Client: A histidine sits in a strand of my target, near a helix, and that patch is the site I am asking about. The protein is a Pseudomonas member of the glyoxalase/bleomycin resistance/extradiol dioxygenase family.

The target sequence is: MELATAIPVFKISSERLAREHYVDCLGFTIDWIYQQRNHPVYLQIRKDKLVLHLTEHEGDAEPGAVVMVHVSGIDQFYLELRTRLPAGKLVIVSHTEASTTLQIADPFGNQLRLTENKLS

The starting nanobody is: EVQLVESGGGLVQPGGSLRLSCAASGFTFRDALLHWVRQAPGKGLEWIGRIYATGTTSYAPSLKSLVTISRDNSKNTLYLQMNSLRAEDTATYYCVRFPPYPRADDNDHWGQGTTVTVSS

Co-folded model of the target and the binder:
């Protein structure tokens, strides 16, 4: 058996707010949406190599998940986002000579923690 | 009141060199992490690089061989040396102090910018 890439699952409570945050602000694209009539939505989103699932289904995930992601070009990304996100939703967690970490909160309490290591 | 004032912009020939200055006041300069950012006409913001209190620098990969950031703590002044200038380097150049974690209510501090025009 060989394990492959993990896909984090985030709990959401509004497809509209999720699209505004992930697609319009952060530049994700939607790969597919699964929704039976009158049921909660489940979707896959992507930006570069990062794949996430977003679910409105109870029991799939709880709000407040945190995912650490290794990135490059974090300073440029901060510049692009600083005007698109509400105050407190984009925070520099650390900015040391060894690494830079940004925290991006979605409307549902989930967080992406983007880290770029400088010294390796 | 934090102030950042850029100077040294102007008209320069292709292949030329230019040194920009940023005079800082209103904060403890010797402890600050500072950045250079530029914006070409009709384009988005582009991160150039940063300098730590220690004097350690980091640069955008595409600019790494063309620019040098330095600081003079005795003059509270940040510098950007640019070499081998091309028409695509025409932009307004800003020095910036981004807020450190955990000051979520702290704001970015930007200079007014200095304009560099590369033209024959």
């Amino acid at each position: 058996m060989e394990l492959a890439t993990a896909i984090p699952v985030f709990k959401i409570s509004s497809e509209r707010l999720a699209r505004e945050h992930y697609v319009d602000c952060l530049g994700f694209t939607i790969d597919w949406i699964y929704q039976q009539r009158n049921h909660p939505v489940y979707l896959q989103i992507r930006k570069d190599k990062l794949v996430l699932h977003l679910t409105e289904h109870e029991g799939d995930a709880e709000p407040g998940a945190v995912v650490m992601v290794h990135v490059s070009g974090i300073d440029q990304f901060y510049l692009e986002l600083r005007t698109r996100l509400p105050a407190g939703k984009l925070v520099i967690v650390s900015h040391t000579e060894a690494s830079t970490t940004l925290q991006i909160a979605d409307p549902f309490g989930n967080q992406l923690r983007l880290t770029e290591n400088k010294l390796s | 009141e934090v102030q950042l004032v850029e100077s040294g912009g102007g008209l320069v020939q292709p292949g030329g060199s230019l040194r920009l200055s940023c005079a800082a006041s209103g904060f403890t300069f010797r402890d600050a992490l500072l950045h250079w950012v530029r914006q070409a006409p009709g384009k988005g913001l582009e991160w150039i690089g940063r300098i730590y209190a220690t004097g350690t620098t980091s640069y955008a990969p595409s600019l790494k061989s063309l620019v040098t950031i330095s600081r003079d703590n005795s003059k509270n002044t940040l510098y950007l040396q640019m070499n081998s200038l091309r028409a695509e380097d025409t932009a307004t150049y800003y020095c910036v102090r981004f807020p450190p974690y955990p000051r979520a209510d702290d704001n970015d501090h930007w200079g007014q910018g200095t304009t560099v025009t590369v033209s024959s």

Consultant: Every structure and every effect on binding we discuss is computed, not measured. Numbering runs sequentially along each chain, without an antibody scheme. Each variant is compared with the template, meaning the best design so far.

Client: What does P102S in the binder's CDR3 do?

Consultant: It is computed to be favorable and gives us a new template. The starting design has no reliable placement on the target, whereas Ser102 lies at the edge of target Val91 and Ile92. So faint a contact does little to explain the gain.

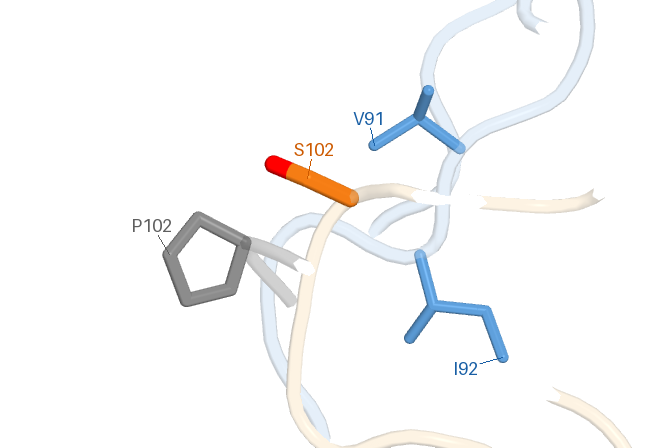
P102S beside target Val91 and Ile92, with the old side chain gray, the new one orange and target residues blue. Each close-up shows one of several predicted models, with close polar atoms joined by dashes; the text counts only contacts that most of the models share.

Client: And R30K together with S102L?

Consultant: Predicted binding is stronger, and both substitutions carry forward. Neither residue at binder position 30 keeps a target contact. Leu102, however, nestles against target Tyr78, Leu81, Arg82 and Leu85, and forms a backbone hydrogen bond with Val91. Binder Pro100 gains another with target Val93. Burying leucine against the helix is the likely benefit, though this pair alone cannot assign credit.

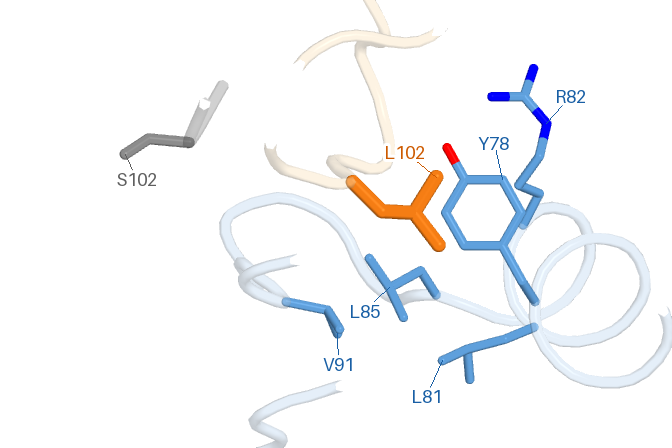
S102L with target Tyr78, Leu81, Arg82, Leu85 and Val91, the old binder overlaid on the new pose.

Client: What about Y52S in CDR2?

Consultant: It is predicted to be harmless but no improvement, so the template stays. Tyr52 lies against target His95, Thr96 and Glu97, while serine reaches only Glu97. The pose shifts, and binder Arg50 trades its salt bridge with target Asp75 for hydrogen bonds to the Thr96 and Glu97 backbone. Gains and losses seem to cancel.

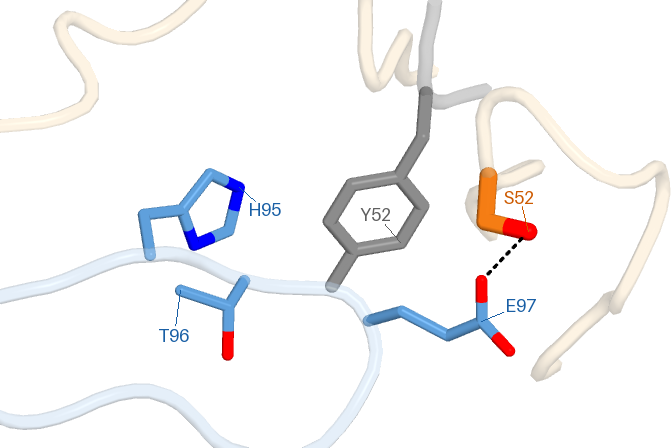
Y52S with target His95, Thr96 and Glu97.

Client: How does L102K fare?

Consultant: Predicted binding is much weaker. Lysine gives up leucine's packing against the helix and only grazes target Val91 and Ile92, and the backbone bond from binder Pro100 to target Val93 disappears. A charged tip probably suits this largely nonpolar patch poorly. Leu102 stays.

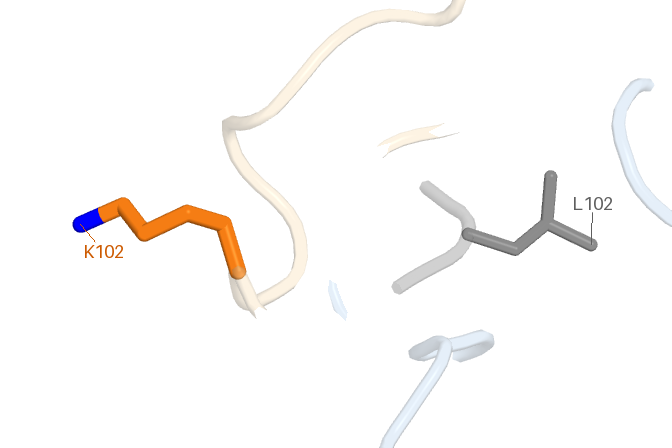
L102K, with the old binder overlaid on the new pose and no target residue near enough to draw.

Client: And F98M, also in CDR3?

Consultant: That is computed to be strongly unfavorable. Phe98 rests against target Tyr78, and with methionine the binder has no dependable pose. Both side chains are hydrophobic, which suggests that the ring's flat, rigid shape matters too.

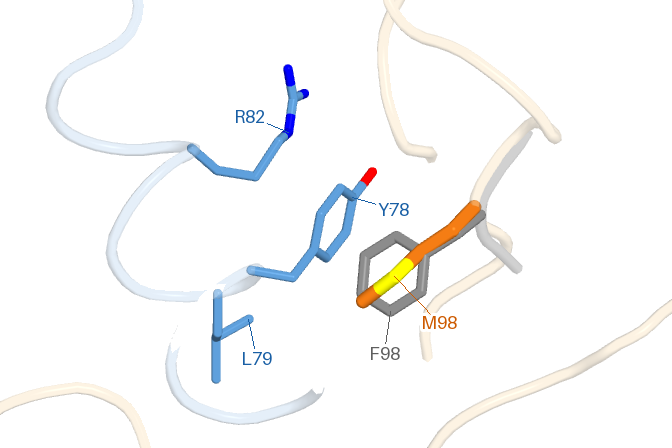
F98M with target Tyr78, Leu79 and Arg82.

Client: What happens with Y52K?

Consultant: It is predicted to be harmful. Lysine hydrogen-bonds to the backbone of target Glu97 and Lys118 but drops tyrosine's contacts with His95 and Thr96. As the pose moves, binder Thr54 loses target Glu97, and binder Pro100 loses target Val93. The new bonds apparently fail to repay those losses.

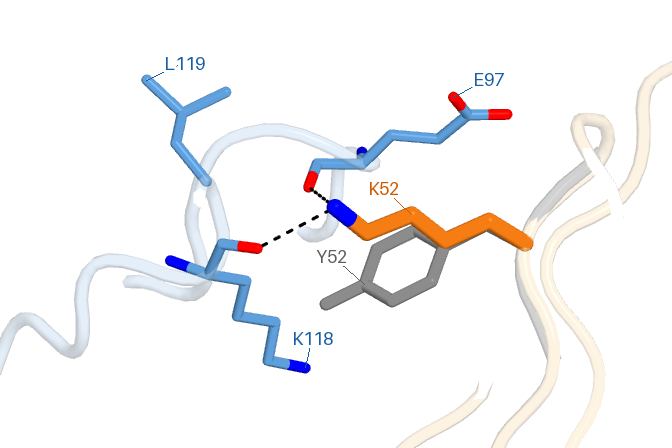
Y52K with target Glu97, Lys118 and Leu119, the old binder overlaid on the new pose.

Client: What about the nearby T54A?

Consultant: Predicted binding is far weaker. In CDR2, Thr54 both touches target Glu97 and hydrogen-bonds to it, while the alanine variant cannot be placed with confidence. Alanine has no hydroxyl to offer the carboxylate, so I infer that this small polar contact helps position the loop.

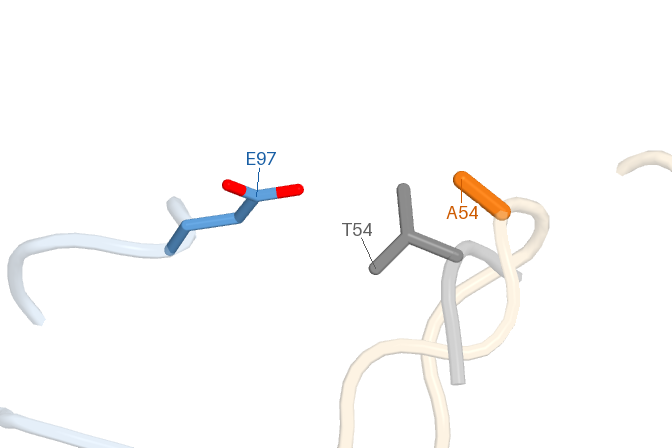
T54A with target Glu97.

Client: And R50H?

Consultant: It is predicted to be very harmful. Arg50 in CDR2 forms a salt bridge with target Asp75 and a hydrogen bond to target Thr100, despite the like charge of Lys118 nearby. With histidine, no convincing pose emerges. Being shorter and mostly uncharged, it probably cannot replace those links.

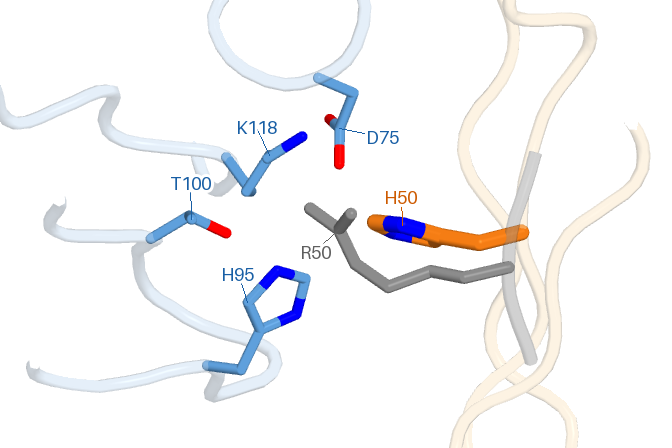
R50H with target Asp75, His95, Thr100 and Lys118.

Client: What does A104Y do in CDR3?

Consultant: This substitution is computed to be unfavorable. Alanine fits against target Leu85, whereas tyrosine lies against Pro86 and Ala87, and binder Thr54 stops packing against target Glu97. The larger ring may nudge the binder out of its fit, so Ala104 remains.

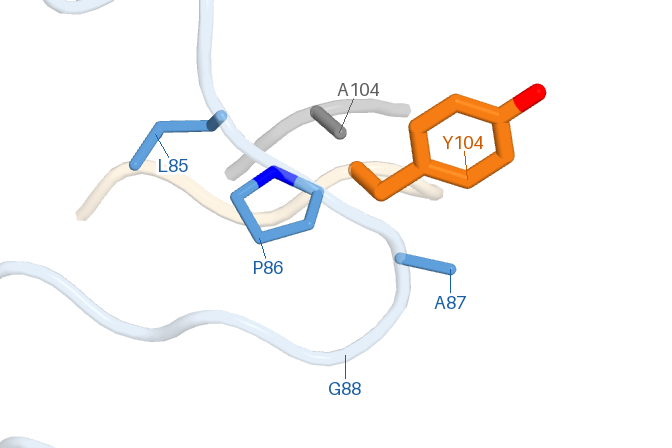
A104Y with target Leu85, Pro86, Ala87 and Gly88.

Client: How about P100V?

Consultant: Predicted binding is essentially unchanged, and the template is kept. Valine makes the same backbone hydrogen bond from CDR3 to target Val93 as proline, which may explain the tolerance. Binder Tyr101 adds packing against target Ile92 without evident benefit.

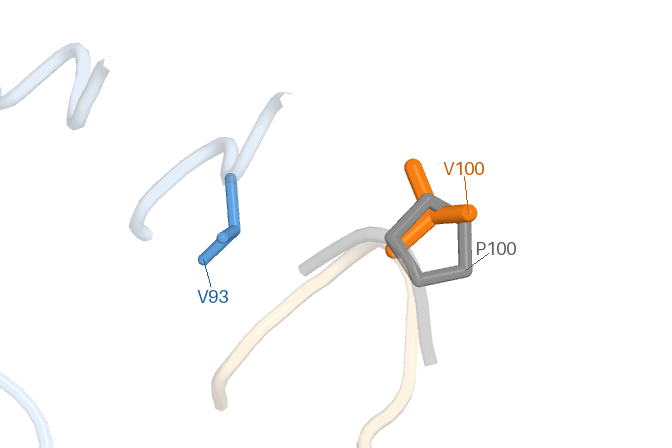
P100V with target Val93.

Client: And P100D at the same position?

Consultant: That is predicted to be helpful, and it enters the template. Asp100 settles against target His95, while the backbone bond to target Val93 passes to binder Tyr101. Binder Leu102 leaves target Tyr78 and Leu81 and meets Ser94. The loop appears to realign along the strand. Valine brings no such gain, so aspartate's polar side chain probably matters beyond the removal of proline.

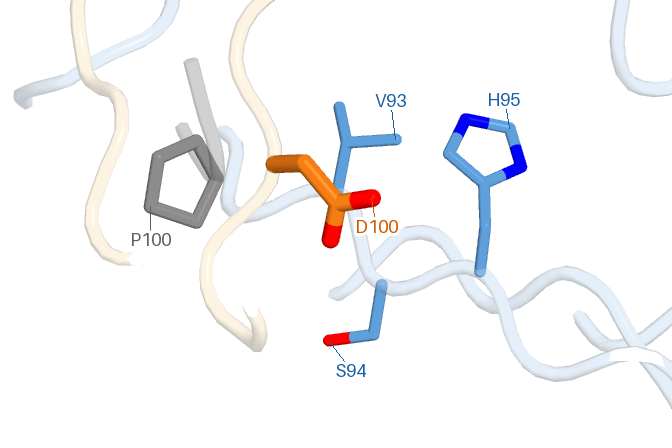
P100D with target Val93, Ser94 and His95.

Client: What comes of S58N in CDR2?

Consultant: Predicted binding is stronger, making this variant the template. Serine only brushes target Lys118, but asparagine packs against it. Its extra reach plausibly closes a gap while keeping a polar group beside a charged residue.

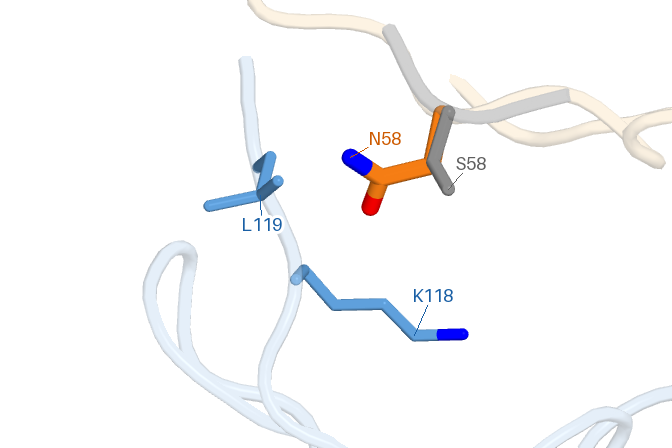
S58N with target Lys118 and Leu119.

Client: And H35Q in CDR1?

Consultant: It is computed to be unfavorable. His35 scarcely meets target His95, and glutamine makes similarly faint contact with Asp75 and His95. The cost may be indirect: binder Asp100 loses its packing against target His95, and binder Arg50 loses its hydrogen bond to target Thr100.

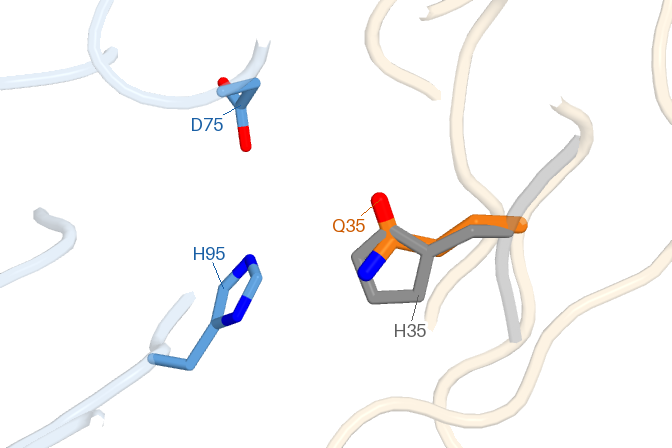
H35Q with target Asp75 and His95.

Client: How does Y52D compare?

Consultant: It is predicted to be harmless, with no gain to carry forward. Aspartate keeps contact with target Glu97 but brings a like charge close, and binder Thr54 loses its hydrogen bond there. Meanwhile, binder Arg50 and Asn58 gain bonds to the backbone of target Thr96 and Lys118, respectively, which may compensate.

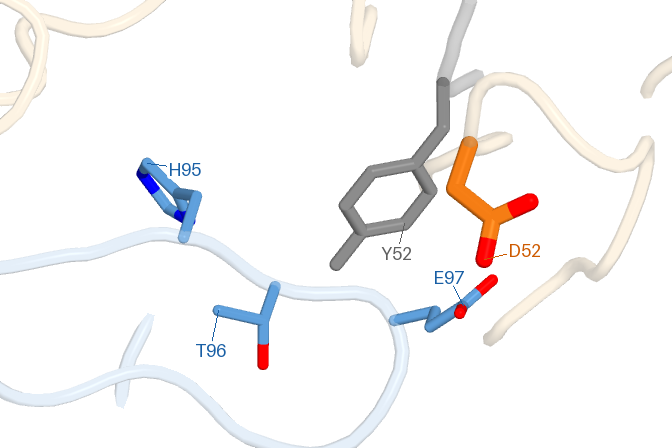
Y52D with target His95, Thr96 and Glu97.

Client: What about R103N in CDR3?

Consultant: Predicted binding is weaker. Arg103 hydrogen-bonds to the backbone of target His95, whereas asparagine finds no lasting contact, presumably because it is too short. Binder Asp100 also loses its packing against that histidine. The template keeps arginine.

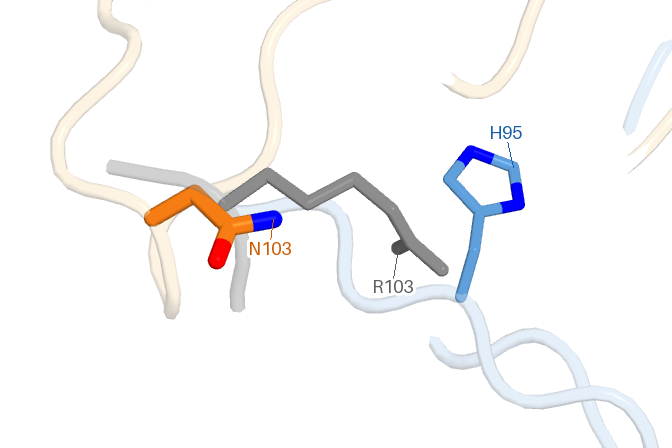
R103N with target His95.

Client: And F98L combined with D100K?

Consultant: The pair is predicted to be harmful. Phe98 spans target Tyr78, Leu79 and Arg82, but leucine retains only Tyr78. Lys100 gives up aspartate's contact with target His95 and just skims Val93. The pose shifts, breaking the backbone bond between binder Tyr101 and target Val93. Either substitution, or both, could be responsible.

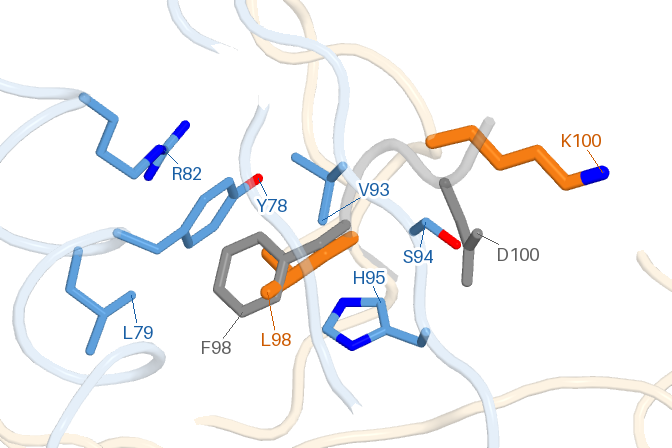
F98L and D100K with target Tyr78, Leu79, Arg82, Val93, Ser94 and His95.

Client: What does Y52S do on the current template?

Consultant: Here it is computed to be favorable and is adopted. Serine keeps contact with target Glu97 while releasing Thr96. Binder Leu33 now packs against that threonine, and binder Arg50 bonds to the backbone of target Thr96 and Glu97 in place of its Asp75 salt bridge. Removing the ring seems to let neighbors approach the strand. The same substitution is neutral on the earlier template, so its value probably depends on binder Asp100, Asn58 or both.

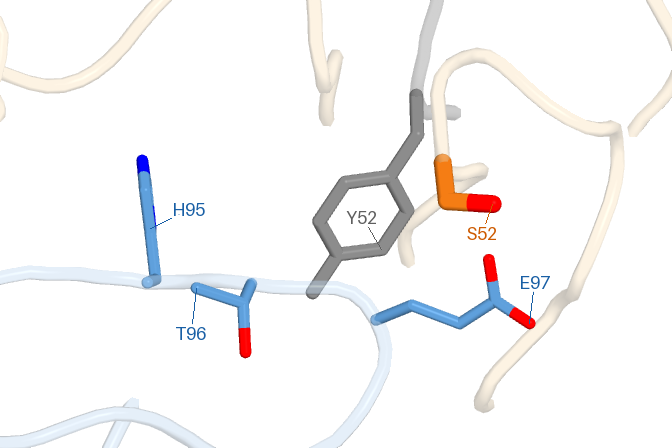
Y52S with target His95, Thr96 and Glu97.

Client: And S52E with L102S?

Consultant: Predicted binding is weaker. Glu52 still touches target Glu97, and Ser102 keeps the backbone bond with target Val93, but leucine's packing against Val93 and Ser94 is gone. Binder Leu33, Arg50 and Asn58 also lose contacts. Lost nonpolar packing and a bulkier acid beside Glu97 are both plausible causes, and this variant cannot separate them.

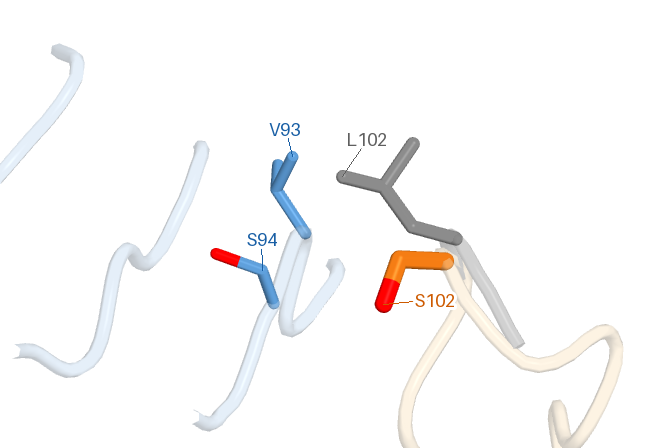
L102S with target Val93 and Ser94.

Client: Which design comes out best overall?

Consultant: The one carrying R30K, Y52S, S58N, P100D and P102L relative to the start. Its predicted binding is far stronger, and its interface is modelled with confidence.

Its sequence is: EVQLVESGGGLVQPGGSLRLSCAASGFTFKDALLHWVRQAPGKGLEWIGRISATGTTNYAPSLKSLVTISRDNSKNTLYLQMNSLRAEDTATYYCVRFPDYLRADDNDHWGQGTTVTVSS

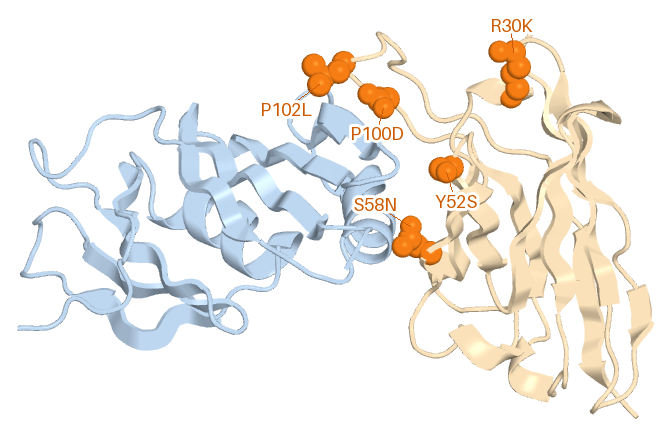
The whole final complex, with the target pale blue, the binder pale orange and side chains that differ from the start as orange spheres.

Client: So what does this target want from a binder?

Consultant: The predictions favor nonpolar cover for its helix and hydrogen-bond partners for its strand. Binder Phe98 bridges the two, touching target Tyr78, Leu79, Ile92 and His95, and an aromatic ring looks preferable there. Framework Val37, Leu45, Trp47 and Trp110 surround target Leu79, and binder Asp108 bonds to target Tyr78 and Arg82, though no variant tests those positions.

Along the strand, the favored CDR3 pairs the backbone of Tyr101 and Leu102 with target Val93, with leucine adding nonpolar packing and Asp100 lying against target His95. In CDR2, the predictions favor long, positive Arg50 reaching the target backbone, the Thr54 hydroxyl at target Glu97, and Asn58 against target Lys118. Once the rest is in place, a small serine suits position 52.

They disfavor lysine at binder position 52 or 102, a bulky tyrosine at 104, methionine at 98, glutamine at 35, and the shorter replacements tried for Arg50, Thr54 and Arg103. Charge matching alone is a poor guide near target Glu97, and a neutral substitution can be worth revisiting after the surrounding interface changes.